# Fitting a minibinder to thiamine phosphate synthase

Target, thiamine phosphate synthase from Lentilactobacillus: MGMKFDLSMLRSYFIAGTQDIKDDRTLEEVLKQALEAGITAFQYREKGPTSLTGDAKLKLGQNLRALCTDYQVPFIVDDDVKLALKTNADGIHVGQKDERVTKVIDQVGGRLFVGLSCDTAAQVQVANETAGISYIGSGPVFPTGSKKLSKIS

Starting binder: MSEEELEEFARRAFEADRERLERIAERLGIDLDKLMIGSPIYVNGEPRAVYFVSEGRKLAIVVE

This is the structural model for those sequences.
């Protein structure tokens, strides 16, 4: 039984796959450094034309899961229910173009917490009425990427 | 929530944990000057966190 969802997991939730590495580090190296820096959750999101598949995706997923376990940080898998089950993930995250969330909830049977991405207010409303969803990432309910923090420091 | 409310929420969330978030950004190679406010995250029907996105959506650090 994996870690139970808790709001504190969202304090610094790092989402990445091999497609997101822009230097000569591996995703494992980046994740280890992120864990050392204090991220509170990690989602393995392996998508796009250069993404790993099959056994390579599984092997990397297992290694990333082990890193998260060492730091007692929840490991979440994007989309791929089989990978989530095979890696004993703590959670799974799905979007509107992925397998229907109600089917995913049934498949994981309460063993993994479930996060959902919604694109519209109507989808958020439906999701709020759906048992078994631990958190909802909402966009484009408010425009994203159009605003900068003018100065954070 | 309005864009103004989201912006204020995101600023407060970042400031509440600035040192840790700056350390994470440094380790990940995230340029804070390019950090964008993404979508709110809801838990039990309430907005509790917000995405931050840098040079694409995939390296976002999500903050309460």
């Amino acid at each position: 039984m994996g870690m139970k969802f808790d709001l504190s997991m969202l304090r610094s939730y790092f989402i990445a796959g091999t497609q997101d590495i822009k230097d000569d580090r591996t995703l494992e190296e980046v994740l280890k450094q992120a864990l050392e820096a204090g991220i509170t959750a990690f989602q393995y999101r392996e998508k796009g034309p250069t993404s790993l598949t099959g056994d390579a995706k599984l092997k990397l997923g297992q290694n990333l899961r082990a890193l998260c376990t060492d730091y007692q940080v929840p490991f979440i898998v994007d989309d791929d229910v089989k990978l989530a089950l095979k890696t004993n993930a703590d959670g799974i995250h799905v979007g509107q173009k992925d397998e229907r969330v109600t089917k995913v909830i049934d498949q994981v049977g309460g063993r993994l917490f479930v996060g959902l991405s919604c694109d519209t207010a109507a989808q958020v409303q439906v999701a709020n009425e759906t048992a078994g969803i631990s958190y909802i990432g909402s966009g484009p309910v408010f425009p994203t990427g159009s605003k900068k923090l003018s100065k954070i420091s | 929530m309005s864009e103004e409310e989201l912006e204020e929420f995101a600023r407060r969330a970042f400031e509440a944990d600035r040192e840790r978030l700056e350390r994470i950004a440094e380790r990940l190679g995230i340029d804070l000057d390019k950090l964008m406010i993404g979508s709110p995250i809801y838990v039990n029907g309430e907005p509790r966190a917000v995405y931050f996105v840098s040079e694409g959506r995939k390296l976002a650090i999500v903050v309460e």

The site includes two target strands, around Ser12 and Ile136, a helix carrying Ala37, and a long loop running through Lys147. The 64-residue binder meets it with two helices and three strands. All structures and binding outcomes here come from computation, and none has been measured.

Each round mutates the reference, meaning the best binder so far, and is judged against it. Mutations that fail to improve on the reference are discarded.

## Strand 3 and the helices

Round 1. Binder Lys58, in strand 3, rests against target Asp20. What follows from mutating lysine 58 to histidine?

Prediction: The mutation is expected to hurt. His58 lies against target Ile15 and forms a backbone hydrogen bond with it. Losing a positive charge near the aspartate may outweigh that gain.

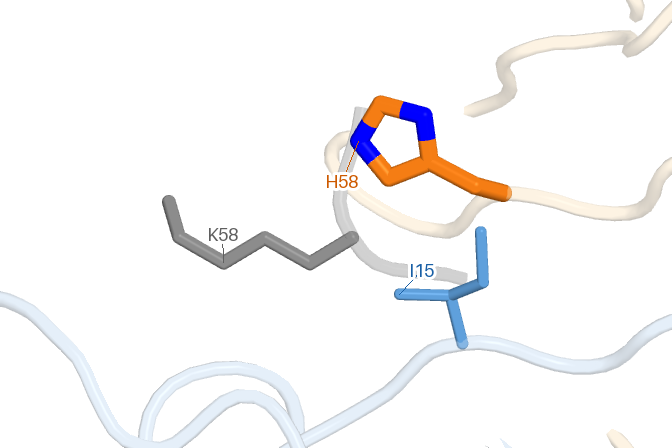
Lysine 58 to histidine beside target Ile15, with the old binder overlaid on the new pose; old side chains are gray, new ones orange and target residues blue. In every panel, a dashed line is a polar contact in that particular model; some don't hold up in repeat predictions, and the text doesn't count them.

Round 2. Binder Glu7, in helix 1, grazes target Lys147, while the backbone of loop residue Glu55 hydrogen-bonds to target Lys22. How do glutamate 7 to arginine and glutamate 55 to leucine fare together?

Prediction: The modelled interface deteriorates sharply. Arg7 bonds to the backbone of target Pro143 and Thr144, but Leu55 only brushes target Asp20. Both mutations remove a negative charge near a target lysine, so either could be responsible.

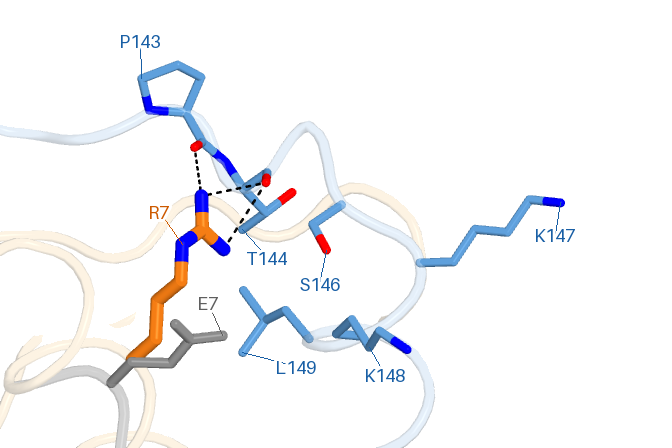
Glutamate 7 to arginine, with target Pro143, Thr144 and Ser146 through Leu149.

Round 3. In helix 2, binder Arg27 touches target Gln33 and Ala37 and bonds through its backbone to target Arg25. Binder Arg48, in strand 2, touches target Leu7. What about arginine 27 to aspartate with arginine 48 to leucine?

Prediction: This is a far poorer predicted binder. Leu48 keeps its contact, whereas Asp27 retains only target Ala37. A short, acidic side chain may be ill suited near target Glu36, though the two mutations are not separated.

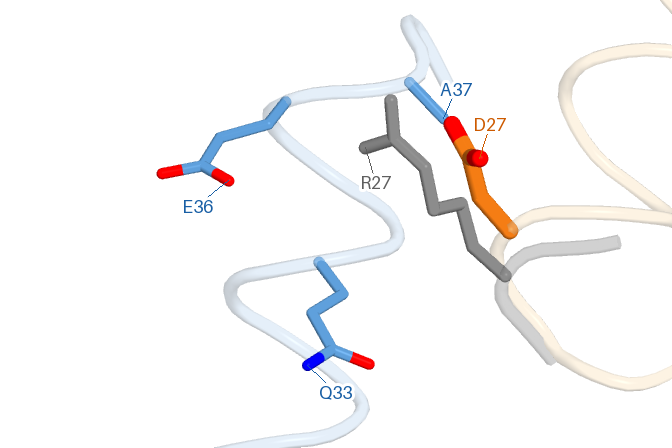
Arginine 27 to aspartate, with target Gln33, Glu36 and Ala37.

## Along the binder's sheet

Round 4. Binder Ala49, in strand 2, sits against target Leu10, and Val63, just past strand 3, lightly touches target Leu10 and Arg11. What is the effect of alanine 49 to valine with valine 63 to aspartate?

Prediction: The pair is predicted to be severely damaging. The binder cannot be placed with confidence, so its contacts offer no explanation. Crowding at 49 or a charge beside the target leucine are possibilities.

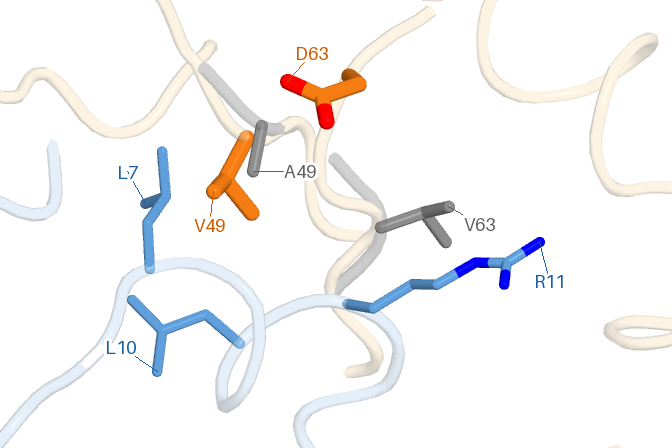
Alanine 49 to valine and valine 63 to aspartate, with target Leu7, Leu10 and Arg11.

Round 5. Binder Ser39, in strand 1, touches target Ser138. Binder Val62, in strand 3, pairs its backbone with target Ser12 and touches target Tyr13. Where do serine 39 to glutamate and valine 62 to serine lead?

Prediction: The modelled interface improves, and both mutations enter the reference. Glu39 spans target Gly137 to Gly139. Ser62 pairs with the backbone of target Leu10 and Arg11, suggesting that the strand has slid into a different alignment. Either mutation may supply the benefit.

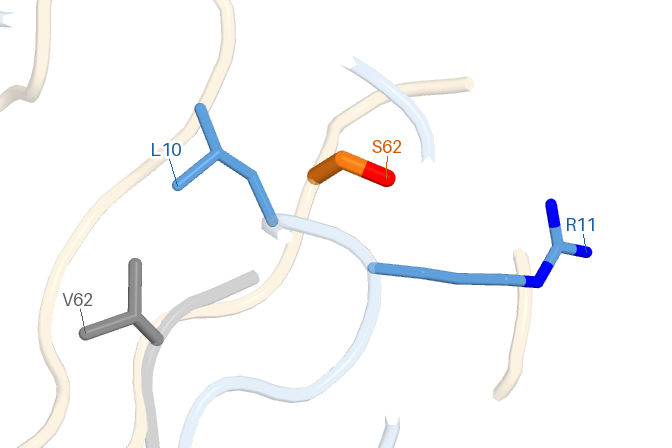
Valine 62 to serine beside target Leu10 and Arg11, with the old binder overlaid on the new pose.

Round 6. Binder Glu39 now lies along target Gly137, Ser138 and Gly139. How does glutamate 39 to methionine compare?

Prediction: It is predicted to impair binding. Met39 loses target Gly139, and helix 1 loses contact with target Val141 and Ile152. This small-residue stretch, with its accessible backbone, may prefer a polar partner.

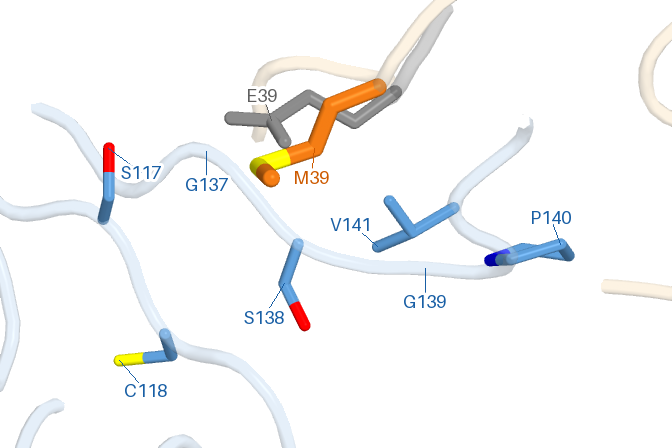
Glutamate 39 to methionine, with target Ser117, Cys118 and Gly137 through Val141.

## Helix 1, strand 3 and the loop before strand 1

Round 7. Binder Met1, at the chain's start, skims target Val141, and Ala10, in helix 1, skims target Ile152. What comes of methionine 1 to tryptophan with alanine 10 to valine?

Prediction: The combination is expected to hurt badly. Trp1 finds no lasting partner. Val10 reaches target Leu149, but other helix 1 contacts with target Val141 and Phe142 disappear. Added bulk at either position may displace the helix.

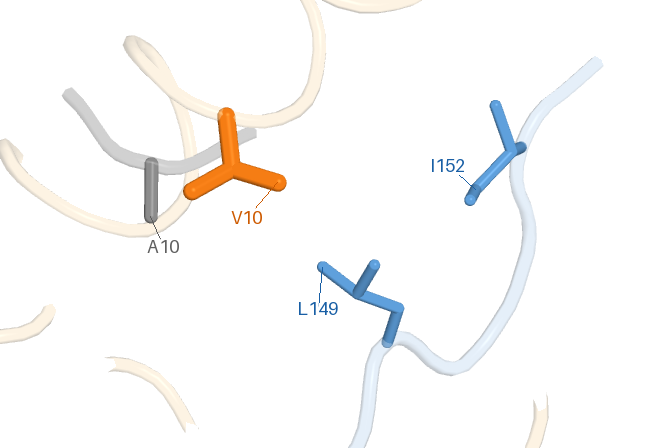
Alanine 10 to valine, with target Leu149 and Ile152.

Round 8. Binder Ile61, in strand 3, lies against target Ser12. What does isoleucine 61 to leucine do?

Prediction: The mutation is predicted to be advantageous and joins the reference. Leu61 touches the same serine, while binder Arg20 gains contact with target Arg11 and Gly38. Moving the side chain's branch away from the backbone may ease packing, though the contacts do not settle this.

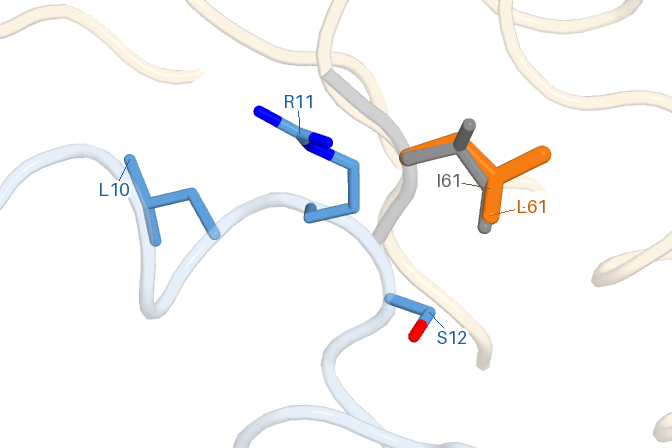
Isoleucine 61 to leucine, with target Leu10, Arg11 and Ser12.

Round 9. Binder Asp33, in the loop before strand 1, has only glancing contact with target Lys148 and Ser150. What happens with aspartate 33 to isoleucine?

Prediction: The modelled interface deteriorates greatly. Ile33 makes the same faint contacts, but binder Met36 loses target Lys147 and Lys148. Aspartate may shape its own loop or attract those lysines, roles that isoleucine would fill poorly.

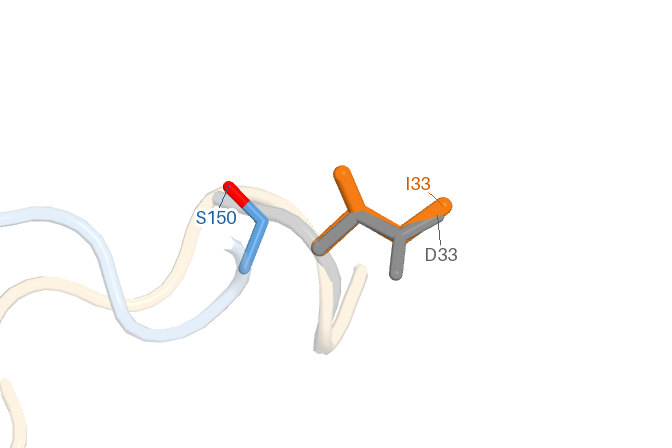
Aspartate 33 to isoleucine, with target Ser150.

Round 10. In helix 1, binder Ala10 and Arg11 just reach target Leu149 and Ile152, respectively. How does the binder respond to alanine 10 to phenylalanine with arginine 11 to isoleucine?

Prediction: Binding is predicted to be strongly impaired. Neither new residue holds a target contact. Binder Glu7 loses its salt bridge to target Lys147, and binder Leu35 its backbone bond to target Leu149. As in round 7, enlarging position 10 may upset the fit, but again a second mutation clouds the cause.

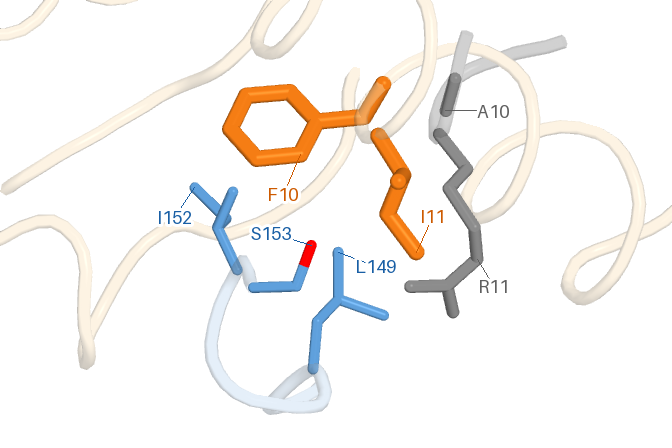
Alanine 10 to phenylalanine and arginine 11 to isoleucine, with target Leu149, Ile152 and Ser153.

Round 11. Binder Met1 now has no stable target contact, and Asp33 still grazes target Lys148 and Ser150. What results from methionine 1 to leucine with aspartate 33 to asparagine?

Prediction: The result is a much poorer predicted binder. Neither replacement engages the target consistently. Asparagine keeps aspartate's shape without its charge, so this and round 9 suggest that the charge matters, although Leu1 could contribute.

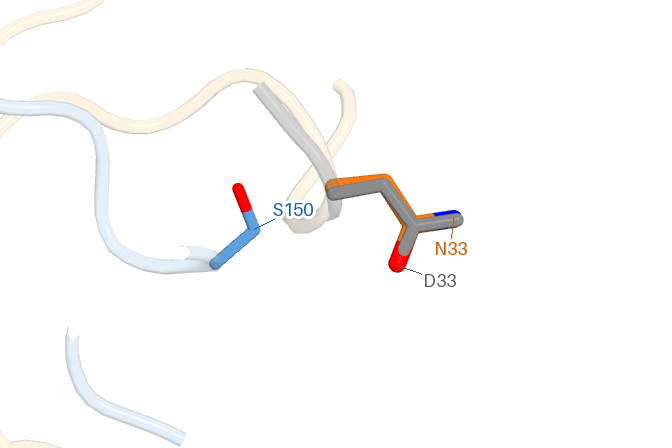
Aspartate 33 to asparagine, with target Ser150.

## The strands and their flanking loops

Round 12. Binder Met36, in strand 1, lies across target Gly145, Lys147 and Lys148. Binder Ala60, in strand 3, touches target Tyr13 and pairs with its backbone. How do methionine 36 to glutamate and alanine 60 to glycine turn out?

Prediction: Together they are predicted to be damaging. Glu36 bonds to the backbone of target Gly145 and keeps target Lys148 but loses Lys147. Gly60 keeps only the backbone pairing. Both give up nonpolar packing, which may explain the decline.

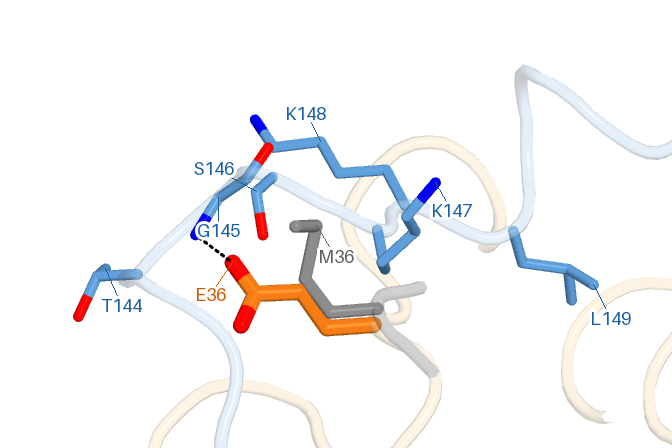
Methionine 36 to glutamate, with target Thr144 through Leu149.

Round 13. Binder Leu32, in a loop, has no regular target partner, and the backbone of terminal Glu64 bonds to target Arg11. What about leucine 32 to asparagine with glutamate 64 to tryptophan?

Prediction: The pair is expected to hurt considerably. Asn32 merely brushes target Leu149. Trp64 leans on target Arg11, but binder positions 62 and 64 both lose their hydrogen bonds to it. The strand's end may loosen, or the binder may miss Leu32 in its own core.

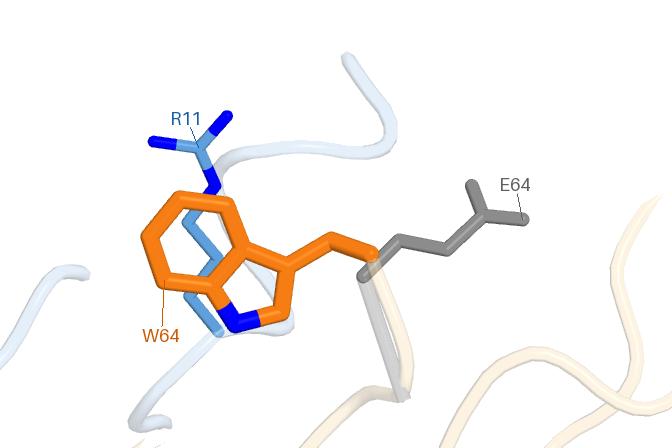
Glutamate 64 to tryptophan, with target Arg11.

Round 14. Binder Val43, in strand 1, nestles against target Phe5 and Leu7. What follows from valine 43 to lysine?

Prediction: The modelled interface deteriorates steeply. Lys43 keeps both contacts and adds a hydrogen bond to the backbone of target Ser134. That bond probably cannot repay the cost of putting a charge in a hydrophobic patch.

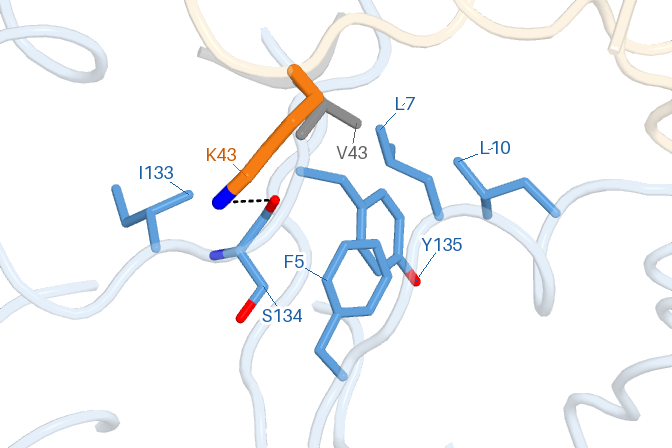
Valine 43 to lysine, with target Phe5, Leu7, Leu10 and Ile133 through Tyr135.

## Helix 2 and strand 3

Round 15. Binder Arg27 now forms a salt bridge with target Glu36, alongside its contacts with target Arg25 and Gln33. How does arginine 27 to glutamine fare?

Prediction: It yields a poorer predicted binder. Gln27 keeps target Arg25 and Gln33 and adds Ala37, but loses the salt bridge. Together with round 3, this points to a preference for positive charge here.

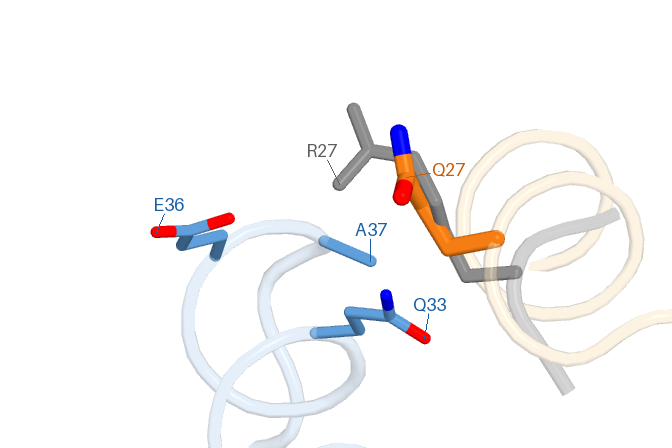
Arginine 27 to glutamine, with target Gln33, Glu36 and Ala37.

Round 16. Binder Leu28, in helix 2, fits against target Phe14 and Ala34. What is the effect of leucine 28 to methionine?

Prediction: The mutation is predicted to impair binding. Met28 keeps both partners and adds a backbone bond to target Arg25, while binder Arg20 loses target Gly38. The contacts give no clear reason, but the more flexible methionine may fit less snugly.

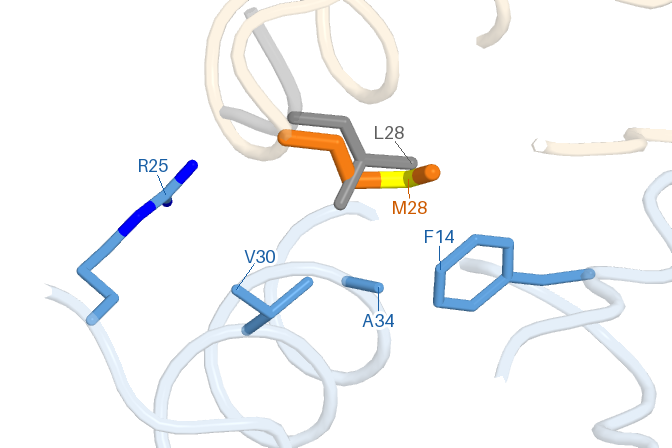
Leucine 28 to methionine, with target Phe14, Arg25, Val30 and Ala34.

Round 17. In strand 3, binder Arg57 touches target Asp20, and Ala60 still touches and pairs with target Tyr13. What comes of arginine 57 to phenylalanine with alanine 60 to glycine?

Prediction: The pair is expected to help and becomes the reference. Phe57 settles among target Phe14, Ala16, Asp20, Ile21 and Val30, a mostly nonpolar pocket suited to an aromatic ring. Gly60 keeps its backbone pairing, and binder Tyr51 gains target Tyr13, perhaps using the vacated space. Pocket filling is a plausible reason, but neither mutation is tested alone.

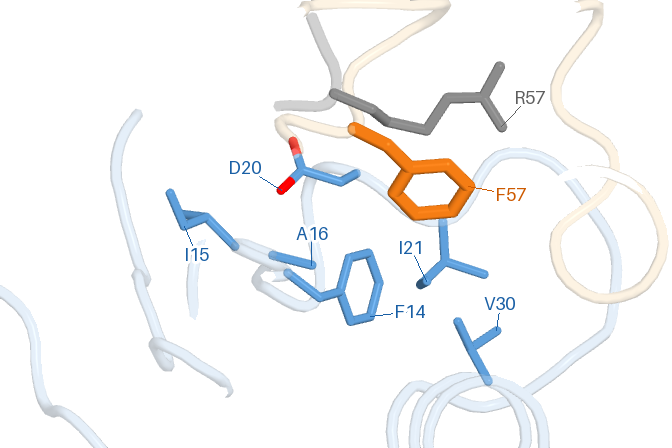
Arginine 57 to phenylalanine, with target Phe14, Ile15, Ala16, Asp20, Ile21 and Val30.

## What the target wants

The best design carries Glu39, Phe57, Gly60, Leu61 and Ser62. It is a far better predicted binder than the start, with a confidently modelled interface.

Final binder: MSEEELEEFARRAFEADRERLERIAERLGIDLDKLMIGEPIYVNGEPRAVYFVSEGFKLGLSVE

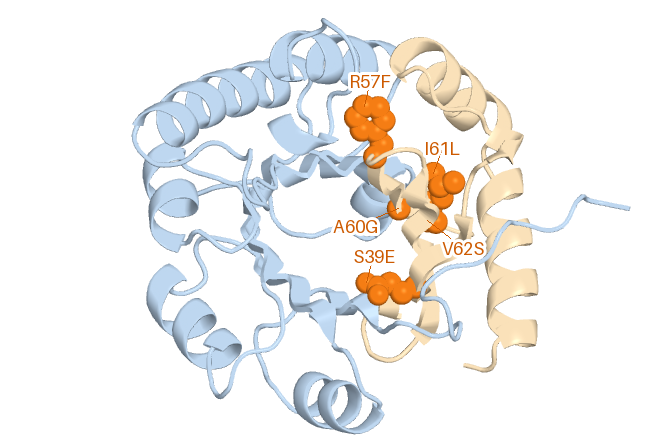
The whole final complex, with the target pale blue, the binder pale orange and side chains that differ from the start as orange spheres.

The predictions favor a binder that pairs backbones along two edges. Binder positions 58, 60 and 62 bond to the target stretch from Leu10 to Ile15, while 37, 40 and 42 bond to target Lys147, Ser138 and Ile136.

Around that framework, they favor nonpolar binder side chains: valine at 43 against target Phe5 and Leu7, leucine at 28 against target Phe14, and leucine at 61 beside target Ser12. Phenylalanine at 57 and methionine at 36 also appear suitable, though that evidence comes from paired mutations. The preferred charges are arginine at 27, facing target Glu36, aspartate at 33, near the lysine-bearing loop, and glutamate rather than methionine at 39.

The predictions argue against a charge at binder position 43, against neutralizing 27 or 33, and more tentatively against enlarging 10 or reversing the charge at 7. An added hydrogen bond does not guarantee better predicted binding, and a residue with almost no target contact can still matter greatly.